User: The target is the bacterial protein ADP-ribosylation/crystallin J1.

Target sequence: MNTKTLYRPVGPRELKLIEESGWKAFPPRLPEQPIFYPVMNEEYAIQIARDWNVAASGSGFVTRFDVDAEFLIRYGEQVVGGNVHRELWVPAEELEEFNRHIVGSIEVTQSFFPSPEGAEQQSPGQATKERSPGEEVKDG

Starting minibinder: MEKLEKKIKKLVKENGKFEEKISEKELEELIEYIKKKYPDKLFPQGSRKQQPIAIIDGIVIWIEKKKDKNGNIIKILKAGPRPPNDYQ

A model of the two together, with the target as the first chain:
């Protein structure tokens, strides 16, 4: 079987849902989201995850996955900016079928987090030393 | 149809979305307008319940099929902003 490697930048909520699928599927689109956007190269996914997902969602992740190349022929490649900005436009109604053509597991290849703030200025009463379930990890 | 495109852009900018009933005739006119003005941006048309039309200037335009109170199929023209990552 011939496969094509694709990427998708995701935030922490979509990543959680991917994990809950056993790393096998992307979650269904929300009601006002008619298109699912896998991208054709890692550099484009990195730009989105690092520059948009971190600011919008607190963290960003690049996922990588392989798809049956024959299935993908139905979708034309779209260039949405510079040469690196290549993606596919998958109608939301077709995402369940798209997921069934993923070969192997969805993998995280890059993770991005906000830069730590400067020292001392923001630790109210040293509460940051307590550990709680779901406490976000600071990373620079 | 140029007026409709301007209305879509205005309302998406002002309200974050656009939504109006569209007749079959109006939809045909919109598709031909997009095909002429934006020939590489027209999504392949079909019978999807949520049928994408085009992405123009960062705005996603699509058709959603719904039933009215009498069970008749109606079509709603929708639009909204396109984020780089549309799940969050």
């Amino acid at each position: 079987m011939n496969t094509k490697t694709l990427y998708r930048p995701v935030g922490p909520r979509e990543l959680k849902l991917i994990e809950e699928s056993g790393w096998k599927a992307f979650p269904p689109r929300l009601p006002e989201q008619p298109i699912f956007y896998p991208v054709m190269n890692e550099e484009y996914a990195i730009q989105i995850a690092r520059d948009w997902n971190v600011a919008a969602s607190g963290s960003g992740f690049v996922t990588r996955f392989d798809v049956d190349a024959e299935f993908l022929i139905r979708y034309g490649e779209q260039v949405v900016g510079g040469n690196v900005h290549r993606e596919l436009w998958v109608p939301a109604e077709e995402l369940e079928e798209f997921n069934r053509h993923i070969v192997g597991s969805i993998e995280v290849t890059q993770s991005f987090f906000p830069s730590p703030e400067g020292a001392e200025q923001q630790s109210p009463g040293q509460a940051t030393k307590e550990r709680s379930p779901g406490e976000e990890v600071k990373d620079g | 149809m140029e007026k409709l495109e301007k209305k879509i852009k205005k309302l998406v900018k002002e309200n974050g979305k656009f939504e109006e009933k569209i007749s079959e005739k109006e939809l045909e006119e919109l598709i031909e307008y997009i095909k002429k003005k934006y020939p590489d941006k027209l999504f392949p048309q079909g019978s999807r319940k949520q049928q994408p039309i085009a992405i123009i200037d960062g705005i996603v335009i699509w058709i959603e099929k719904k039933k009215d109170k009498n069970g008749n199929i109606i079509k709603i023209l929708k639009a909204g902003p396109r984020p780089p990552n549309d799940y969050q």

Reply: All the structures and binding outcomes here come from computation, not measurement.

User: What do the binder mutations Ile55Phe, in a strand, and Arg82Tyr, in a loop, do?

Reply: The starting design has no reliable pose, so neither original residue has known contacts. The pair gives a predicted loss. The variant's placement is also uncertain, so contacts cannot explain why.

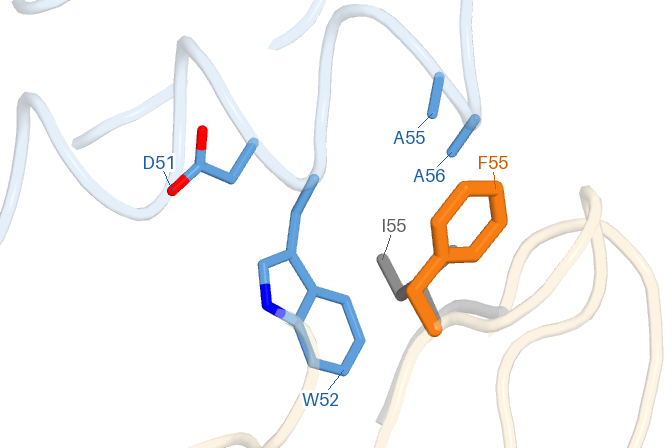
Ile55Phe with target Asp51, Trp52, Ala55 and Ala56, showing the old side chain in gray, the new in orange and the target's residues in blue. In every panel, a dashed line is a polar contact in that particular model; the text goes by what most predictions agree on, which may be fewer bonds.

User: What about Arg48Lys and Pro83Asp, two loop positions whose contacts are also unknown?

Reply: The modelled interface improves, and this variant becomes the template, the base for further mutations. Lys48 rests against target Pro91, Glu93 and Glu94, forming a salt bridge with Glu94, while Asp83 makes no consistent contact. The charge pairing may help, but Asp83 could also matter by changing the loop's shape.

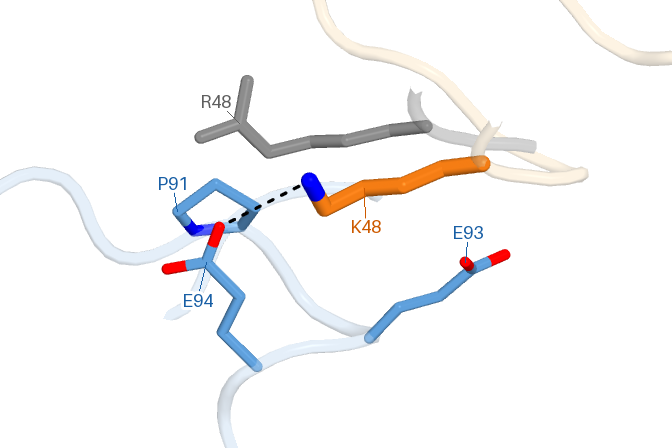
Arg48Lys with target Pro91, Glu93 and Glu94.

User: In that template, Arg82 lies against target Tyr37 and forms a salt bridge with Glu87, while Pro84 touches target Trp52, Ser132 and Pro133. How does Arg82Thr with Pro84Met fare?

Reply: It brings a large predicted loss, with no dependable pose. Threonine lacks the reach and charge to pair with target Glu87, a plausible cause, though methionine also loosens the loop.

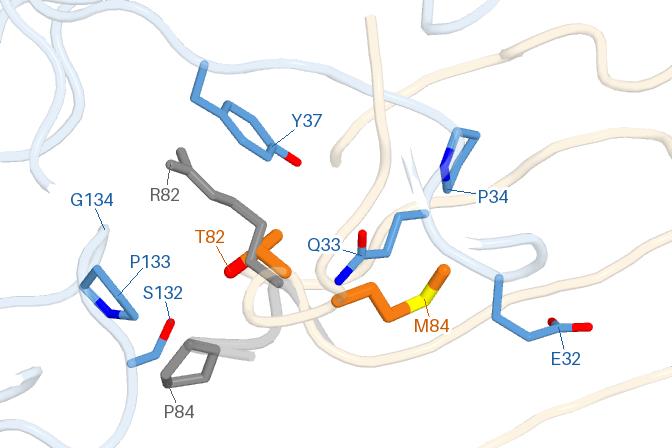
Arg82Thr and Pro84Met overlaid on the template's pose, with target Pro34, Tyr37, Ser132 and Pro133.

User: And Arg82His with Pro84Ala, replacing those same residues?

Reply: The modelled interface deteriorates, and the binder's position is again uncertain. Histidine is shorter than arginine and mostly neutral, so it probably cannot sustain the salt bridge. Alanine's share is unknown.

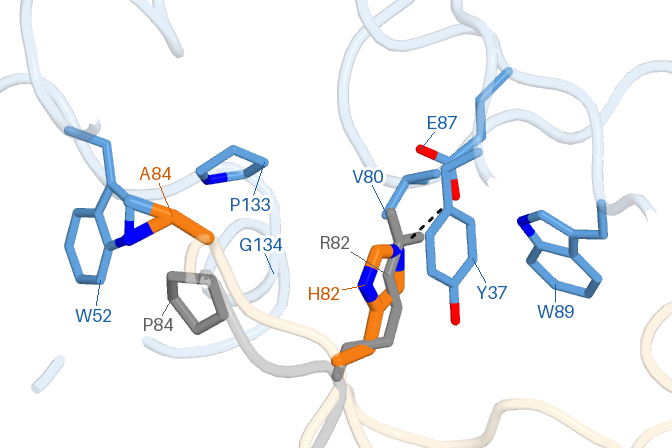
Arg82His and Pro84Ala with target Tyr37, Trp52 and Glu87.

User: What happens with Val60Ile and Gly80Arg, in the binder's strands? Val60 touches target Pro34, and Gly80 has no lasting contact.

Reply: The result is a large predicted gain, making this the new template. Arg80 hydrogen-bonds to the backbone of target Glu32, while Ile60 only grazes Pro34, Ile35 and Tyr37. Binder Gln50 leaves target Pro34, but binder Asp40, Pro52 and Asp86 gain contacts with target Gln78, Pro34 and Tyr37, respectively. Arginine's reach may help seat the binder, though the two mutations cannot be credited separately.

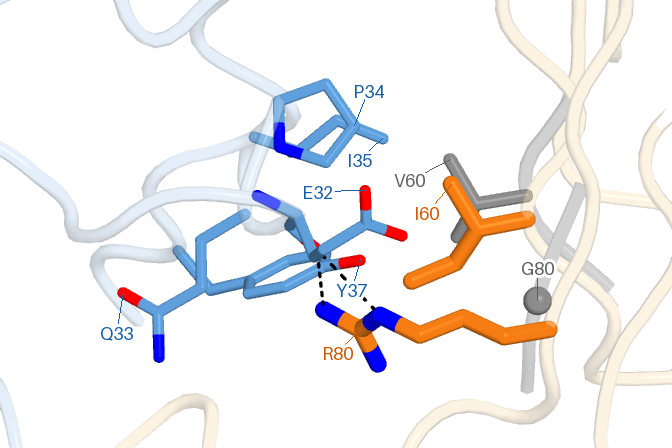
Val60Ile and Gly80Arg with target Glu32, Pro34, Ile35 and Tyr37.

User: Loop residue Asp40 now has a backbone hydrogen bond with target Gln78, and Arg82 still meets target Tyr37 and Glu87. What of Asp40Glu with Arg82His?

Reply: The modelled interface deteriorates sharply, leaving no trustworthy pose. Losing the salt bridge is again a likely reason, although the longer Glu40 may contribute.

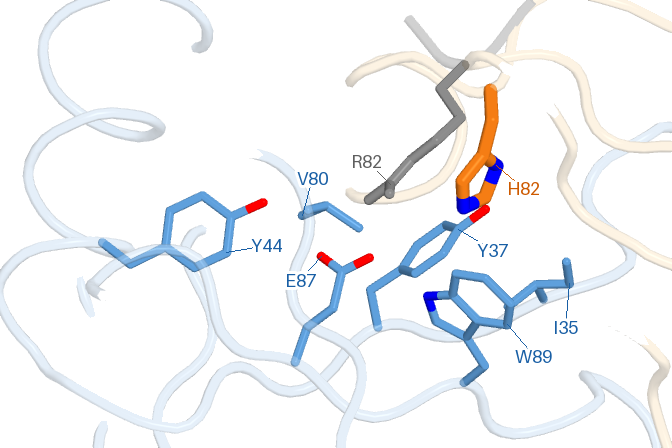
Arg82His overlaid on the template's pose, with target Tyr37, Glu87 and Trp89.

User: Suppose Asp40Asn, at that Gln78 contact, is paired with Ile55Gln. Ile55 sits against target Ile35, Tyr37 and Trp89.

Reply: The prediction is essentially unchanged, and the template stays. Asn40 keeps the backbone bond, suggesting that the charge is dispensable. Gln55 leaves target Ile35 but still touches Tyr37 and Trp89, adding a hydrogen bond to Tyr37. Binder Ile60 moves against target Ile35, binder Pro52 loses target Pro34 and Ile35, and binder Glu19 nears the like-charged target Glu32. These changes may roughly cancel.

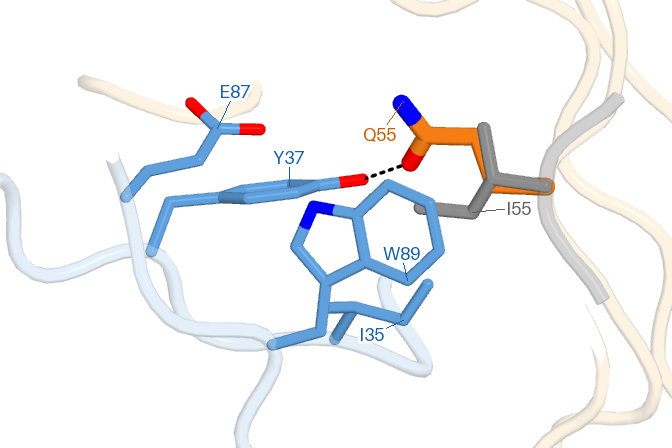
Ile55Gln with target Ile35, Tyr37 and Trp89.

User: How about Lys41Phe and Gln50Leu? Loop residue Lys41 leans on target Trp89, and strand residue Gln50 has a backbone hydrogen bond with target Glu93.

Reply: A large loss is predicted. Phe41 still touches target Trp89, but Leu50 trades the hydrogen bond for contact with target Pro34, and binder Lys48 loses its packing against target Pro91 and Glu94. A weaker hold on this acidic patch may be responsible.

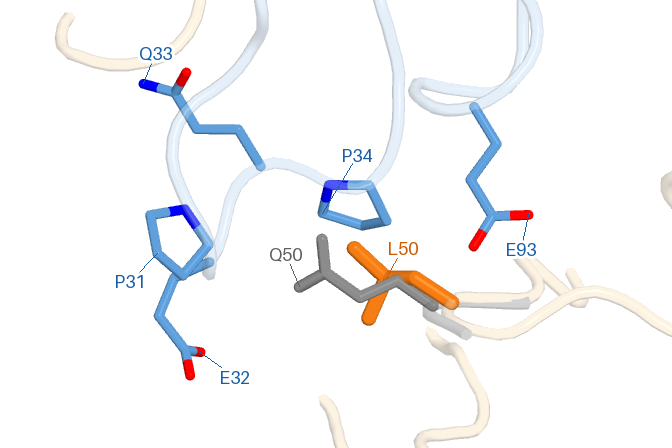
Gln50Leu with target Pro31, Pro34 and Glu93.

User: What if Gln50Leu comes with Ile55Gln instead, changing the residues that meet target Glu93 and the Ile35, Tyr37 and Trp89 patch?

Reply: The modelled interface holds about level, with no change of template. Leu50 keeps the backbone bond and touches target Pro31. Gln55 hydrogen-bonds to target Tyr37 and rests on Trp89, while binder Ile60 covers target Ile35. Leucine can thus be tolerated, which points toward Phe41, or its combination with Leu50, in the previous loss.

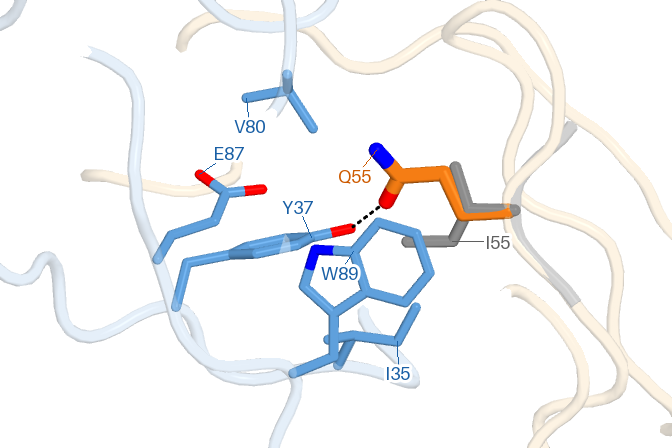
Ile55Gln with target Ile35, Tyr37 and Trp89.

User: Val12, in the binder's helix, has no stable target contact, while Arg82 engages target Tyr37 and Glu87. What do Val12Tyr and Arg82Tyr give?

Reply: They give a large predicted loss and an unresolved pose. Tyr82 cannot form a salt bridge, which fits the other replacements there, but the bulky Tyr12 might also disturb the binder's fold.

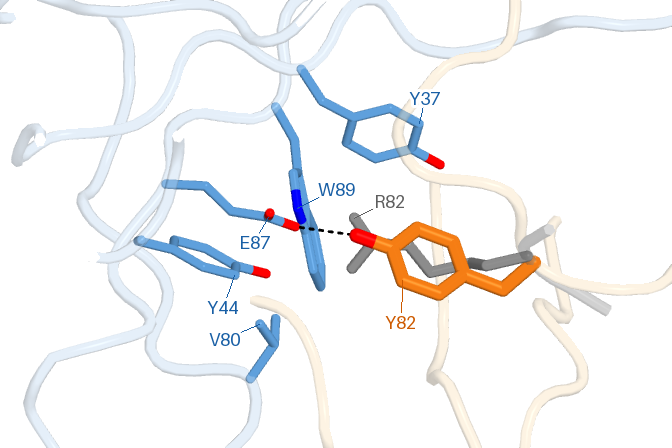
Arg82Tyr with target Tyr37, Glu87 and Trp89.

User: And the loop mutations Lys49Asn and Asp83Pro? Lys49 has a backbone hydrogen bond with target Glu93, and Asp83 just brushes target Trp52.

Reply: The modelled interface deteriorates greatly, and the binder has no clear placement. Removing a positive charge near the target's glutamates could hurt, as could restoring a rigid proline at binder position 83.

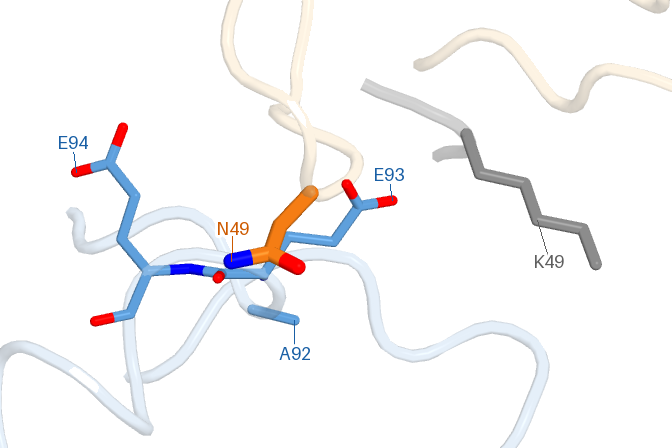
Lys49Asn overlaid on the template's pose, with target Ala92, Glu93 and Glu94.

User: Loop residue Phe43 nestles against target Ile35, Trp89 and Pro91. What follows from Phe43Asp with Asp83Thr, at the light Trp52 contact?

Reply: The predicted loss is large, with no credible pose. Aspartate probably suits that hydrophobic patch poorly, since it replaces a broad ring with a small charged group. The effect of Thr83 cannot be separated.

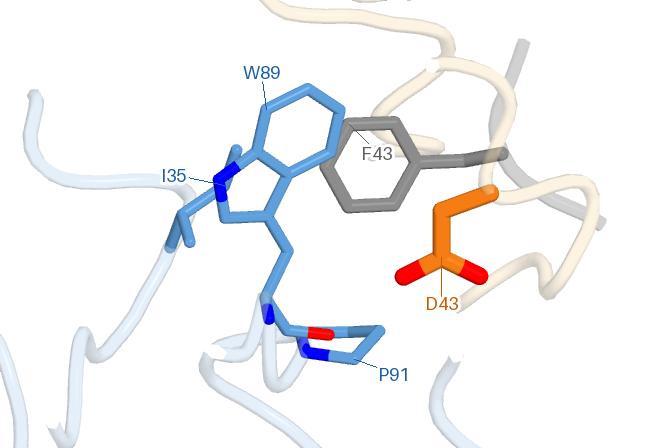
Phe43Asp with target Ile35, Trp89 and Pro91.

User: What about Arg80Lys and Asp86His? Arg80 bonds to the backbone of target Glu32, while loop residue Asp86 touches target Tyr37 and has a backbone hydrogen bond with Arg8.

Reply: The modelled interface deteriorates markedly. Lys80 keeps its bond, but His86 swaps both contacts for a backbone bond with target Gln33, and the pose shifts. Binder Ile60 and Asn85 gain packing, while binder Asp40, Pro52 and Ile55 lose contacts with target Gln78, Pro34 and Ile35, respectively. The altered seating probably accounts for the loss.

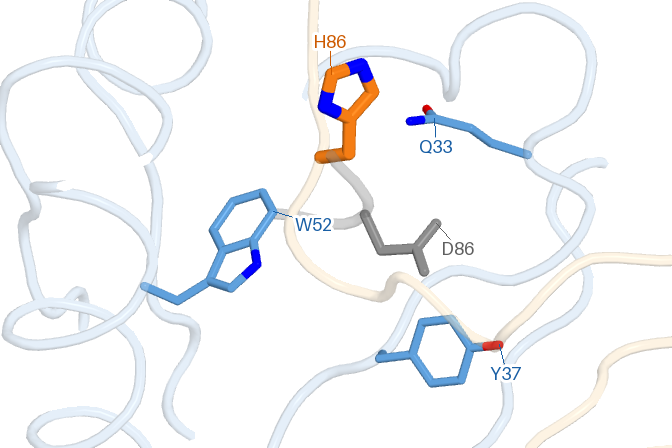
Asp86His with target Gln33, Tyr37 and Trp52.

User: How do Gln50Asn and Pro84Gln compare? The template has Gln50's backbone bond with target Glu93, and Pro84 against target Trp52.

Reply: There is no appreciable predicted change, so the template stands. Asn50 preserves the bond, and Gln84 touches target Trp52 and Ala56, although binder Gln88 leaves target Leu30. Proline appears dispensable here, casting more suspicion on position 82 in the earlier paired losses.

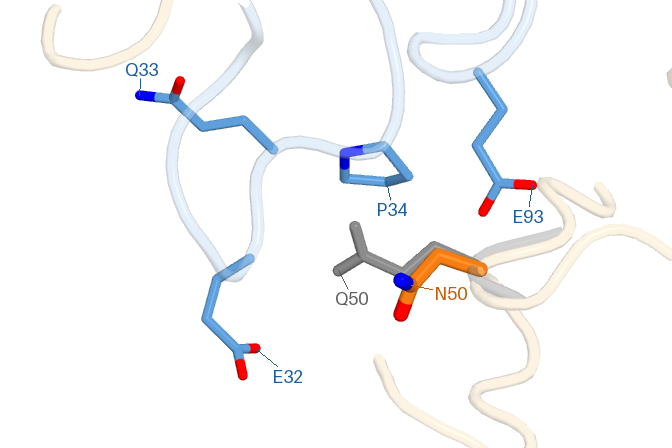
Gln50Asn with target Gln33, Pro34 and Glu93.

User: Lys48 lies along target Pro91, Glu93 and Glu94, with its salt bridge to Glu94. What happens with Lys48Gln plus Pro84Glu, beside target Trp52?

Reply: That pair produces a large predicted loss. Gln48 scarcely reaches target Glu93, and binder Pro52 loses target Pro34. Glu84 touches target Trp52 and Ala56, as the tolerated glutamine does, so the missing salt bridge is the likelier cause, though the added negative charge may count too.

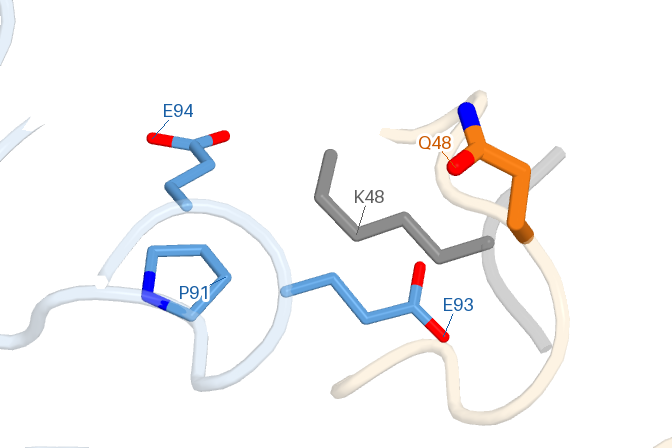
Lys48Gln with target Pro91, Glu93 and Glu94.

User: And Ile55Met with Arg80Lys? Ile55 meets target Ile35, Tyr37 and Trp89, and Arg80 the backbone of target Glu32.

Reply: The modelled interface deteriorates substantially. Met55 cedes target Ile35 to binder Ile60, and Lys80 keeps its bond, but backbone bonds vanish between binder Asp40 and target Gln78 and between binder Tyr87 and target Gly11. Both Lys80 variants lose the Gln78 bond, hinting that arginine positions the binder better, though local contacts do not show how.

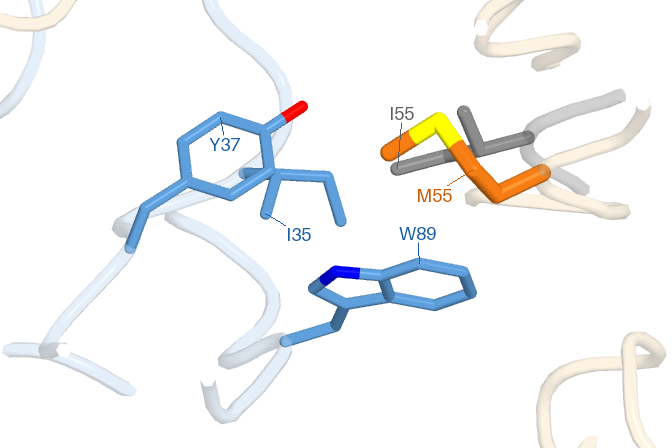
Ile55Met with target Ile35, Tyr37 and Trp89.

User: What of Gln50Tyr, at the target Glu93 bond, with Tyr87Trp? Loop residue Tyr87 contacts target Pro9, Tyr37, Ile48 and Trp52, with backbone hydrogen bonds to Gly11 and Asn53.

Reply: The prediction is a large loss. Tyr50 touches target Pro31 but drops the Glu93 bond. Trp87 keeps its backbone bonds while exchanging target Trp52 for Val39, and binder Pro52 and Gln88 lose target Pro34 and Leu30. Either larger ring may push the binder out of place.

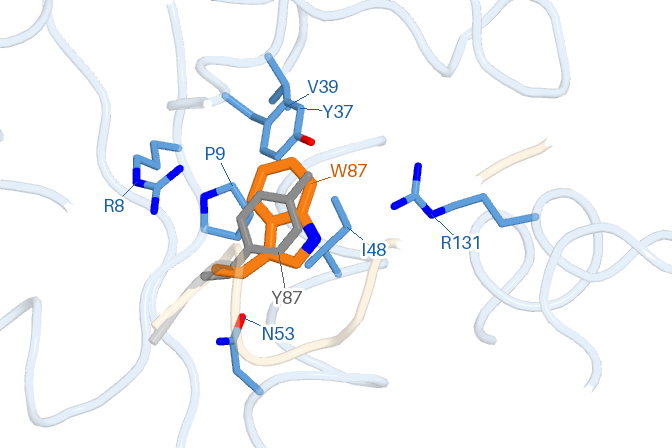
Tyr87Trp with target Pro9, Tyr37, Val39 and Ile48.

User: How does Arg82Gly with Pro84Val do, replacing the partners of target Tyr37 and Glu87 and of target Trp52?

Reply: The modelled interface deteriorates severely, and no convincing pose emerges. Glycine offers neither packing nor charge and makes the loop more flexible, probably the main cost, although Val84 may add to it.

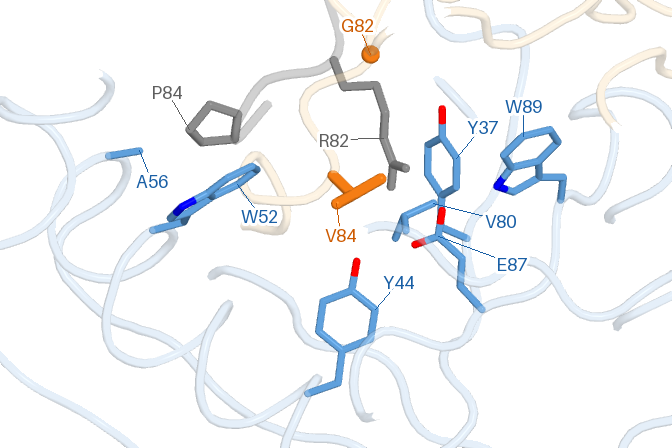
Arg82Gly and Pro84Val overlaid on the template's pose, with target Tyr37, Trp52 and Glu87.

User: Which design is best overall, and what does this target want from a binder?

Reply: The best carries Arg48Lys, Pro83Asp, Val60Ile and Gly80Arg, with a confidently modelled interface and a large predicted gain over the start.

Its sequence: MEKLEKKIKKLVKENGKFEEKISEKELEELIEYIKKKYPDKLFPQGSKKQQPIAIIDGIIIWIEKKKDKNGNIIKILKARPRDPNDYQ

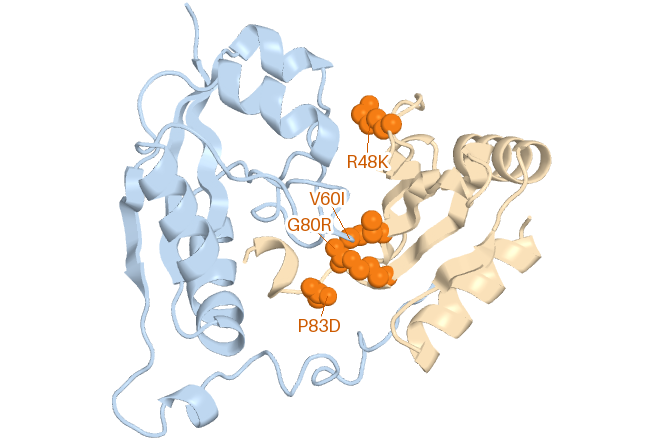
The final complex, with the target in pale blue, the binder in pale orange and side chains that differ from the start as orange spheres.

The predictions favor long, positive side chains facing the target's glutamates: binder Lys48 at Glu94, Arg82 at Glu87, and Lys78 and Arg80 at Glu32, the latter reaching its backbone. They also favor hydrophobic cover, with binder Phe43 and Pro52 around target Ile35 and Pro91, and binder Tyr87 among target Pro9, Tyr37, Ile48 and Trp52. Backbone hydrogen bonds from binder positions 40, 49, 50 and 85 to 88 complete the fit.

There appears to be room for asparagine at binder position 40, leucine or asparagine at 50, and glutamine at 55 or 84. The predictions disfavor replacing Arg82, neutralizing Lys48 or Lys49, putting an acid at 43, using lysine at 80, or introducing new rings at 41, 50, 86 or 87. Because every variant pairs two mutations, these preferences for single positions remain inferences.